Scientist: The target is YlmC/YmxH family sporulation protein, from Bacillota.
Its sequence, which may be one domain of the protein: MTYTFQELRSKEVIHVGDGERLGFISNLELDAVTGRVISISVPGGYKAFGLLGKEPDRVIPWEKIKKIGDDLVIVENLHKS
The binder is an antibody Fv, each chain numbered sequentially from its first residue: VH: EVQLVESGGVLVKPGGSLKLSCAASGFTFSDSYMSWVRQTPEKRLEWVATITPDGSNTYYTDDVKGRFTVSRDNARNNLFLQMSHLRSEDTGIYYCSRSLGIFFVDFWGRGTTLTVSS VL: DIQMTQSPTSLSVSVGETVTITCRISENKEGIVAWYQQKEGKSPQLLVYADKFLEDGVPSRFSGSGSGTQYSLKINSLQSEDFGNYYCQHIGPSSTTFGGGTKVEIK

Backbone model:
Amino acid sequence: MTYTFQELRSKEVIHVGDGERLGFISNLELDAVTGRVISISVPGGYKAFGLLGKEPDRVIPWEKIKKIGDDLVIVENLHKS
Amino acid sequence: EVQLVESGGVLVKPGGSLKLSCAASGFTFSDSYMSWVRQTPEKRLEWVATITPDGSNTYYTDDVKGRFTVSRDNARNNLFLQMSHLRSEDTGIYYCSRSLGIFFVDFWGRGTTLTVSS
Amino acid sequence: DIQMTQSPTSLSVSVGETVTITCRISENKEGIVAWYQQKEGKSPQLLVYADKFLEDGVPSRFSGSGSGTQYSLKINSLQSEDFGNYYCQHIGPSSTTFGGGTKVEIK
């Protein structure tokens, strides 16, 4: 199974543990030696309607992806503080 | 093979205290959220508590807050539920559960039965 | 608060029939639905997660669907080993609720 980055960006990322909608993939990190994807990134939110700036992008390790469907990417075991 | 084996369920009088234990094997326990879910005599399922992989945060259903404490020992792969001020409504089968986050249970243990009765 | 109404409460069916179990959520709220099977005297086992994805090893005669306030579990061509209790679970950002259960009996 192969995906283009455009296909991945069209899918919504959902955390299976709480149903939180994390947004759409904005970036990838790859290992240049092996070509393996290390992580996906989704955009951070804005604090106080942007008055306090944008939160950092959320980096999700590739191994935390449970399932890639037609319209969703299901991720698991993201820590909450 | 994932295994979750609960113990400690017994008959307890109202107002009593009890600690449930769960022995886990077959997965990396310290990387996983763990939960307790109970099943009433009427067969209803109720989420009770969840603890984060490193034990830094705990979450409880409202009616057990202040009475129940979930804890874990990652060195020994054990999950615990300390219960106090037990009520008859706490009667049921208590399942040790592996979770993928706070609420989503993907594996259930065999259960241990708690009866709270005079 | 999210309340779930699971229907029917029970049903009696013959092998080969198609069964649909429904969970209705009291309000359209962010979250996903999981489905569990519990055979008599056993622990629940995950069937479906995130509304429609089958857990590994679950037969393809099971399927999940739904969105918004209504979700369904369908069993096509029910087999004798499918009897038992079925539960839905709504999983939201701040809370979770289980449906009341559906007992499926083989006629």
The structures here are computed, and so is every verdict on binding, which rests on how a structure prediction model rates the interface; nothing is measured. The first variant is H:Y59D/L:Y49E. What do the old residues touch, and what happens?

Colleague: H:Tyr59, in CDR-H2, has no lasting contact with the target. L:Tyr49, a framework residue, rests against the target's Lys66. The variant is predicted to destabilize the complex strongly, so the starting design remains the working design. The model no longer places either new residue with confidence, so there are no new contacts to read. Glu could attract Lys66 by charge, but it lacks the broad aromatic surface of Tyr, which may matter more here. The pair doesn't show which substitution does the harm.

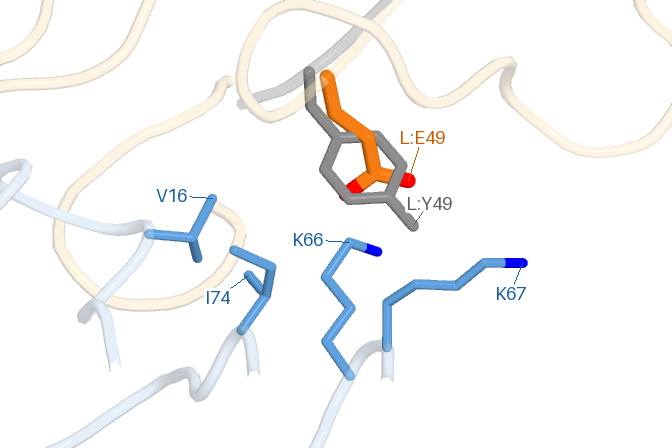
L:Y49E laid onto the earlier design's pose, near target Val16, Lys66, Lys67 and Ile74, with the old side chain in gray, the new one in orange and the target's residues in blue. Dashes in these pictures mark polar contacts in a single prediction; the text counts only contacts that most of the models share.

Scientist: Next is H:D31L/H:Y33I, two substitutions in CDR-H1. What is there beforehand?

Colleague: H:Asp31 only grazes the target's Asn77, while H:Tyr33 lies firmly against it. Predicted binding is far weaker with both replaced, and the working design is unchanged. Again the model finds no trustworthy placement for the new residues. A plausible reason is that Ile is smaller than Tyr and has neither its ring nor its hydroxyl to offer a polar residue like Asn77.

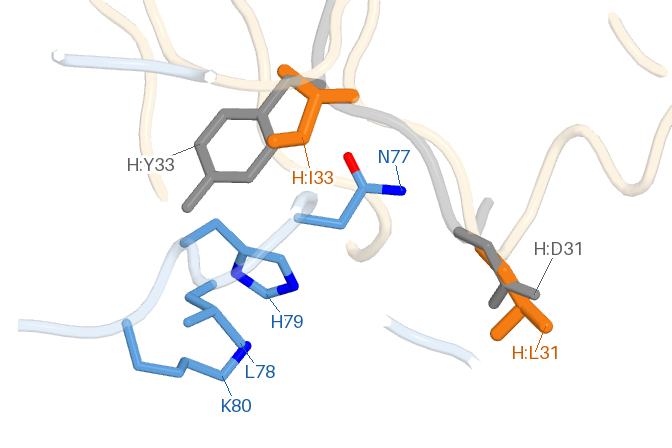
H:Y33I and H:D31L near target Asn77, Leu78, His79 and Lys80.

Scientist: What if H:Y33I comes with a light-chain change instead, as H:Y33I/L:I91V?

Colleague: H:Tyr33 has the same contact with the target's Asn77. L:Ile91, in CDR-L3, sits against the target's Asp18, and Val is a slightly shorter version of it. This variant, too, is predicted to destabilize the complex strongly, and it is set aside. No reliable pose emerges. H:Y33I is common to both failed pairs, which puts it under suspicion, but neither pair isolates it.

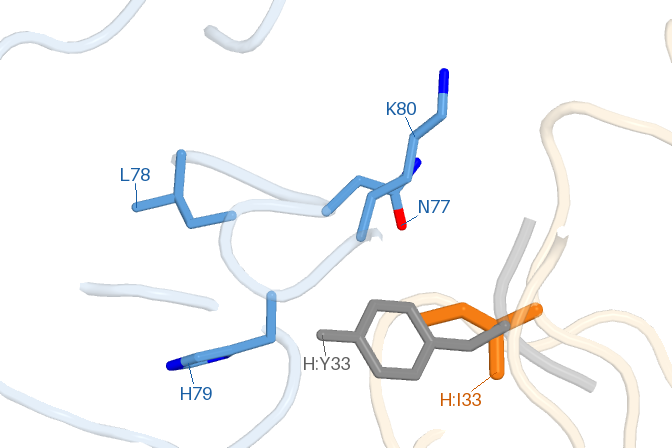
H:Y33I near target Asn77, Leu78, His79 and Lys80.

Scientist: Now three at once: H:F104L/L:E30K/L:G92S. Where do these sit?

Colleague: H:Phe104, in CDR-H3, contacts the target's Val16. L:Glu30, in CDR-L1, hydrogen-bonds through its side chain to the backbone of the target's Arg21. L:Gly92, in CDR-L3, makes slight contact with Asp18. Together the substitutions are predicted to stabilize the complex, and all three are carried forward in the working design.

H:Leu104 keeps Val16 and adds a backbone-to-backbone hydrogen bond with the target's Gly17. L:Lys30 has only light contact with Gly19 and Arg21, and L:Ser92 still just brushes Asp18. Elsewhere, H:Phe103 gains Asp18, L:Tyr49 gains Val16 and L:Pro93 gains Gly19, while H:Leu100 loses Glu76 and H:Gly101 loses its bond to Asn77. Leu is nonpolar, so it plausibly suits Val16. Lys beside Arg21 is no obvious gain in charge, and the contacts don't explain it.

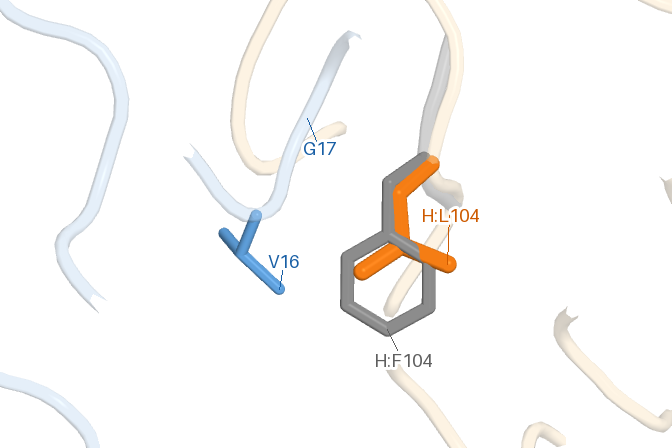
H:F104L near target Val16 and Gly17.

Scientist: On that new background, L:F53L/L:S92F. What does Phe53 do?

Colleague: L:Phe53, in CDR-L2, covers a patch of the target made of Lys67, Gly69, Leu72 and Ile74. L:Ser92 has its slight contact with Asp18. Predicted binding drops sharply, and neither substitution is kept. L:Leu53 holds only Ile74, and L:Phe92 gains nothing over Ser. L:Ile32 picks up the target's Ile14, but H:Tyr33 lets go of Asn77. Leu is probably too small to cover what Phe covers.

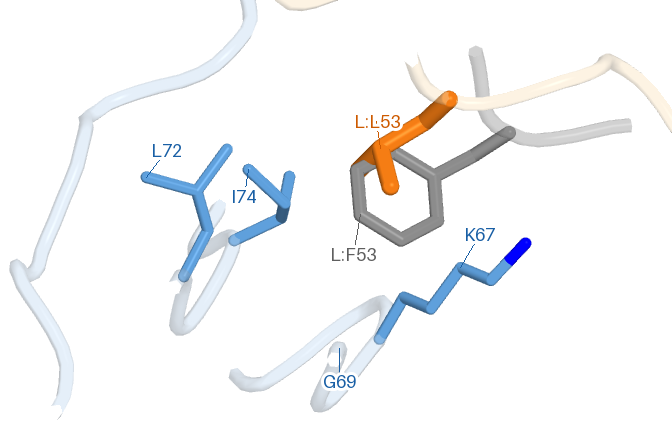
L:F53L near target Lys67, Gly69, Leu72 and Ile74.

Scientist: And H:G101V/L:S92I?

Colleague: H:Gly101, in CDR-H3, lies lightly against the target's Gly17 and Asn77, and L:Ser92 lightly against Asp18. The variant is predicted to destabilize the complex by a wide margin, so the working design stands. Neither new residue gets a dependable position. Val adds bulk where Gly has no side chain, and Ile puts a nonpolar group near a charged Asp; either could contribute.

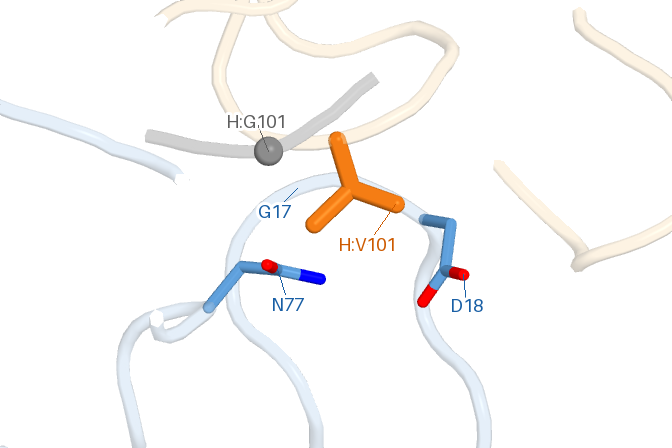
H:G101V near target Gly17, Asp18 and Asn77.

Scientist: Take H:L100H/L:G31W. One makes a residue more polar, the other adds a large ring.

Colleague: H:Leu100, in CDR-H3, touches the target's Val16 and Lys66. L:Gly31, in CDR-L1, just reaches Arg21. Predicted binding is weaker, though this is not one of the steepest falls, and the variant is dropped. H:His100 now hydrogen-bonds to the target's Glu76, and L:Trp31 makes no more of Arg21 than Gly does. H:Gly101 regains a backbone hydrogen bond to Asn77, but H:Leu104 loses its bond with Gly17 and L:Pro93 loses Gly19. One likely cost is the nonpolar contact between Leu100 and Val16.

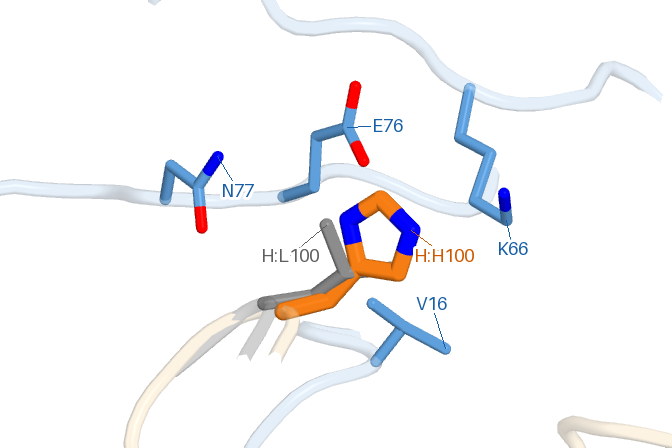
H:L100H near target Val16, Lys66, Glu76 and Asn77.

Scientist: Then H:S56R/H:L100A/H:L104W, all in the heavy chain.

Colleague: H:Ser56, in CDR-H2, hydrogen-bonds to the target's His79. H:Leu100 covers Val16 and Lys66, and H:Leu104 holds Val16 plus the backbone bond with Gly17. The triple variant is predicted to destabilize the complex severely, and the working design doesn't change. H:Arg56 has no stable contact, and H:Ala100 has only faint ones, with His15, Gly17, Glu76 and Asn77. H:Trp104 keeps the Gly17 bond and reaches Val16, Gly17 and Lys66, so its own contacts don't look poor. H:Tyr33 loses Asn77 and H:Phe103 loses Asp18. Ala is probably too small to replace Leu100, but the blame can't be divided.

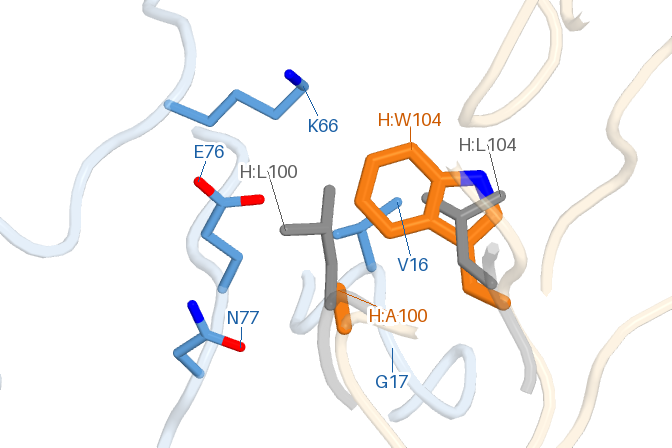
H:L100A and H:L104W near target Val16, Gly17, Lys66, Glu76 and Asn77.

Scientist: How about H:F103M/L:F53Y, which trades one Phe for Met and another for Tyr?

Colleague: H:Phe103, in CDR-H3, shares a backbone-to-backbone hydrogen bond with the target's Gly17 and leans on Asp18. L:Phe53 covers Lys67, Gly69, Leu72 and Ile74. The pair is predicted to weaken binding, and it goes no further. H:Met103 keeps the Gly17 bond but loses Asp18; L:Tyr53 keeps everything except Leu72. The added hydroxyl of Tyr may sit poorly near nonpolar Leu72.

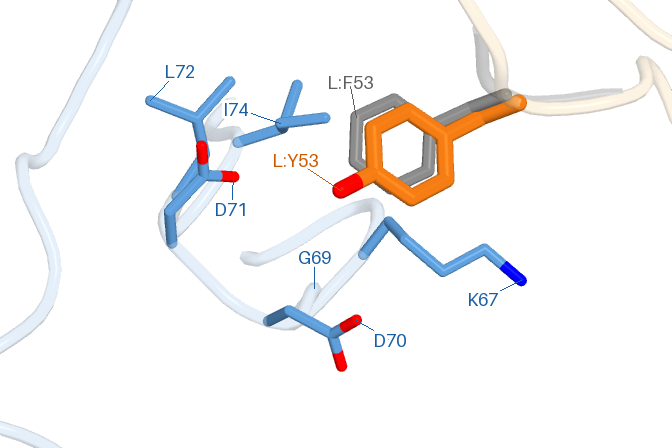
L:F53Y near target Lys67, Gly69, Asp70, Asp71, Leu72 and Ile74.

Scientist: Next, H:D54N/L:K52Y, one substitution in each CDR2. Both remove a charge.

Colleague: H:Asp54 hydrogen-bonds to the target's His79 and rests on it. L:Lys52 has a salt bridge with Asp71 in the starting design, but no lasting contact in the current one. The variant is predicted to stabilize the complex, and both substitutions join the working design.

L:Tyr52 settles against the target's Gly69 and Leu72, and its side chain hydrogen-bonds to Asp71 and to the backbone of Asp70, Asp71 and Leu72. H:Asn54 shifts to Ser81. L:Gly31 gains a backbone hydrogen bond to Arg21, L:Ile32 gains Ile14 and L:Phe53 gains Ile68, at the price of the salt bridge between L:Glu55 and Lys66. Tyr offers both a ring and a polar hydroxyl, which fits this mixed surface.

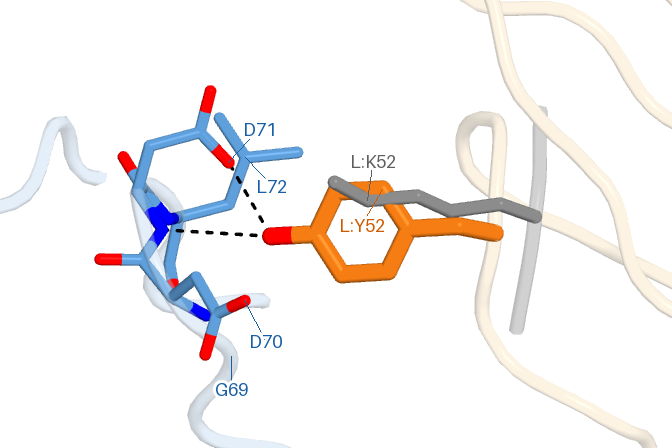
L:K52Y near target Gly69, Asp70, Asp71 and Leu72.

Scientist: Does a large aromatic fit at 101? The variant is H:G101Y/L:I91H.

Colleague: H:Gly101 has only a light touch on the target's Gly17, and L:Ile91 sits against Asp18. Predicted binding comes out weaker, and the working design is retained. Yet H:Tyr101 meets His15, Gly17, Asp18 and His79, H:Tyr33 gains a side-chain hydrogen bond to the backbone of His79, and L:Pro93 gains Asp18. Against that, L:His91 has only loose contacts, with Val16, Gly17, Asp18 and Gly19, and H:Leu104 loses its bond with Gly17. More contacts don't mean a better score here; the bulk at 101 may disturb the neighbouring loop.

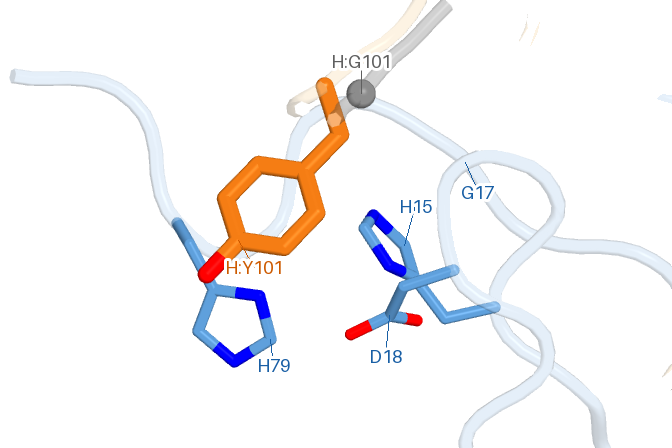
H:G101Y near target His15, Gly17, Asp18 and His79.

Scientist: And Phe at that position, in H:G101F/L:F53Y?

Colleague: H:Gly101 is as before, and L:Phe53 now spans the target's Lys67, Ile68, Gly69, Leu72 and Ile74. The complex is predicted to be strongly destabilized, and both substitutions are discarded. The model commits to no pose for either residue. Bulk at 101 and added polarity at 53 are both plausible causes, and this variant can't separate them.

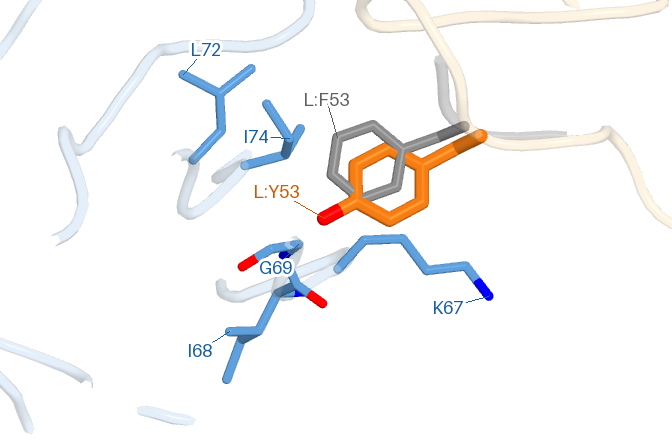
L:F53Y laid onto the earlier design's pose, near target Lys67, Ile68, Gly69, Leu72 and Ile74.

Scientist: H:N54D/H:F103W puts Asp back at 54 and enlarges the ring at 103. What follows?

Colleague: H:Asn54 lies against the target's Ser81. H:Phe103 has its backbone bond with Gly17 and its contact with Asp18. Predicted binding is essentially unchanged, so the working design keeps Asn54 and Phe103. The new residues reproduce the old contacts, which agrees with the flat result. Trp, like Phe, is a large aromatic.

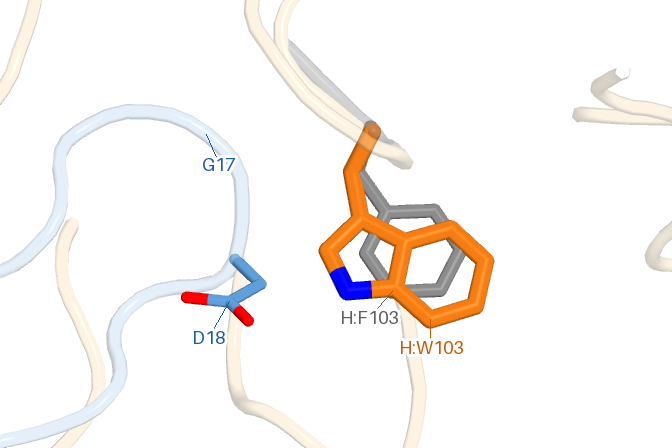
H:F103W near target Gly17 and Asp18.

Scientist: Back to the light chain with L:K30D/L:Y49W.

Colleague: L:Lys30 now makes a backbone hydrogen bond to the target's Arg21 and also rests on it. L:Tyr49 touches Val16 and Lys66. The variant is predicted to destabilize the complex strongly, and it is rejected. No confident placement is left to inspect. Asp should attract Arg21 by charge, so simple electrostatics doesn't explain the loss; Trp may be too large for position 49.

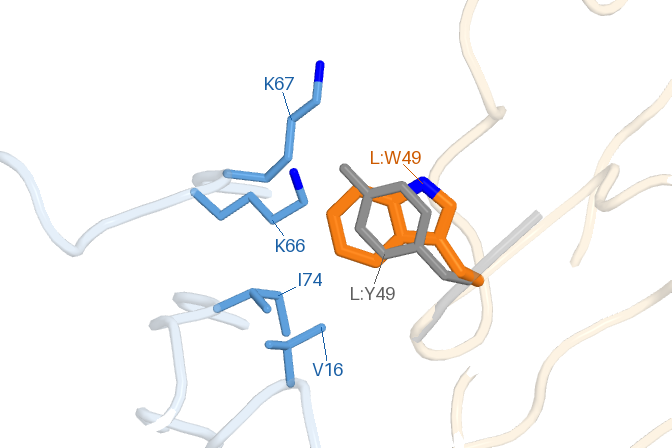
L:Y49W near target Val16, Lys66, Lys67 and Ile74.

Scientist: What about a flexible, nonpolar residue there, in L:Y49M/L:D51N?

Colleague: L:Tyr49 has the same two contacts, Val16 and Lys66, and L:Asp51, in CDR-L2, has none that last. This variant is predicted to stabilize the complex, and both substitutions enter the working design. L:Met49 keeps Val16 and Lys66 and adds the target's Ile74. L:Asn51 lightly meets Leu72, and L:Asp56 gains a salt bridge with Lys67. Met's nonpolar side chain is a natural partner for Val16 and Ile74, though Asn51 may share the credit.

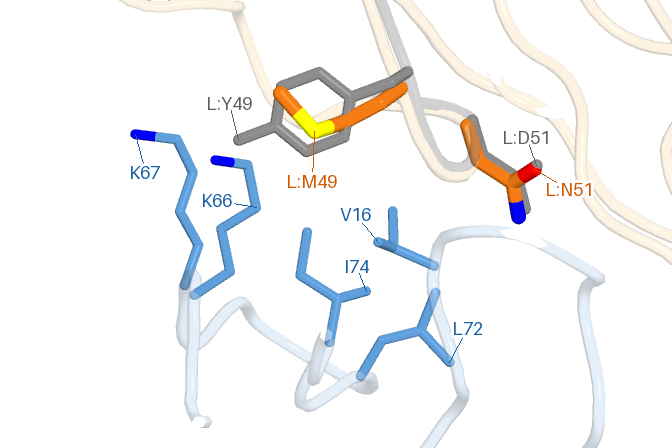
L:Y49M and L:D51N near target Val16, Lys66, Lys67, Leu72 and Ile74.

Scientist: Now H:Y33F/L:Y52K, which returns Lys to 52.

Colleague: H:Tyr33 rests on the target's His79. L:Tyr52 has its contacts with Gly69 and Leu72 and its hydrogen bonds around Asp70, Asp71 and Leu72. Predicted binding is weaker, and the working design holds. H:Phe33 touches Asn77, Leu78 and His79, but L:Lys52 has only a salt bridge with Asp71. H:Leu100 gains Glu76 and a backbone-to-backbone bond with Asn77, and L:Leu54 gains a backbone bond to Lys67; L:Gly31 loses Arg21 and L:Phe53 loses Ile68. A single charge pair probably doesn't repay what Tyr52 provides.

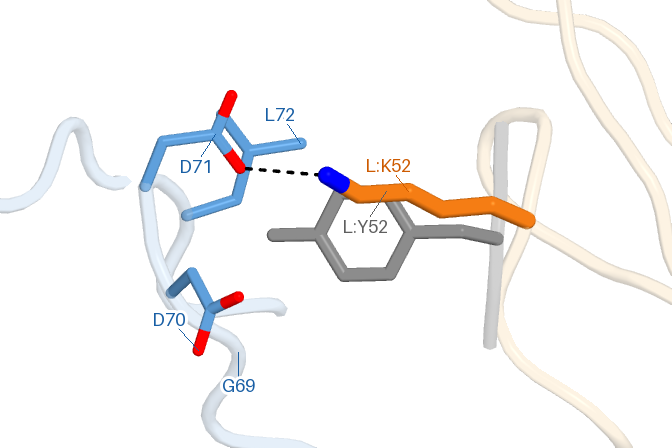
L:Y52K near target Gly69, Asp70, Asp71 and Leu72.

Scientist: Which design is best overall, and what does it carry?

Colleague: The best is the working design as it stands after L:Y49M/L:D51N. It differs from the start by H:D54N/H:F104L and L:E30K/L:Y49M/L:D51N/L:K52Y/L:G92S, and its predicted binding is far stronger than the starting design's.
The best design's sequence: VH: EVQLVESGGVLVKPGGSLKLSCAASGFTFSDSYMSWVRQTPEKRLEWVATITPNGSNTYYTDDVKGRFTVSRDNARNNLFLQMSHLRSEDTGIYYCSRSLGIFLVDFWGRGTTLTVSS VL: DIQMTQSPTSLSVSVGETVTITCRISENKKGIVAWYQQKEGKSPQLLVMANYFLEDGVPSRFSGSGSGTQYSLKINSLQSEDFGNYYCQHISPSSTTFGGGTKVEIK

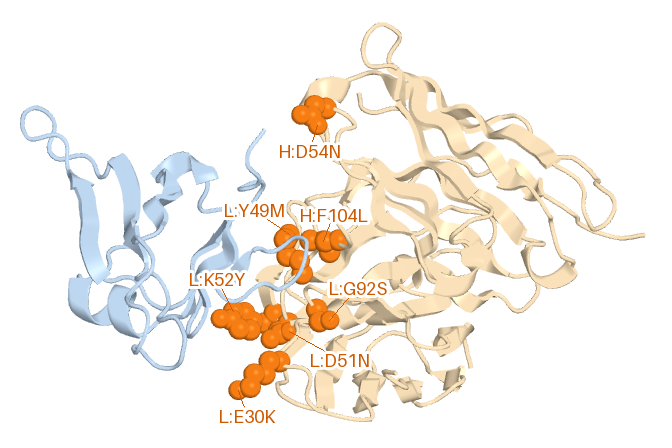
The whole final complex, with the target in pale blue, the binder in pale orange and the side chains that differ from the start as orange spheres.

Scientist: So what does this target want from a binder?

Colleague: The predictions favor a light chain that covers the target's strand residues Lys66 to Ile74 and a CDR-H3 that holds the loop around Val16 to Asp18.

At L:53, keep Phe: Leu and Tyr both appear only in weaker variants. At L:52, Tyr looks better than Lys in both directions of exchange, though with different partners each time. At L:49, Met is favored beside Val16, Lys66 and Ile74, while Glu and Trp fall in poor pairs.

In CDR-H3, Leu suits 100 and 104, next to Val16. Position 103 accepts Phe or Trp, and 101 is best left as Gly, since Val, Tyr and Phe all come with losses. At H:33, Tyr is the safe choice near Asn77 and His79; Ile looks risky, and Phe is unresolved.

Avoid large nonpolar residues at L:92, and keep Ile at L:91 against Asp18. Don't rely on charge alone: Glu near Lys66 and Asp near Arg21 both sit in failed variants. Most of these substitutions are tried in combination, so each lesson is a lead to test singly, not a settled rule.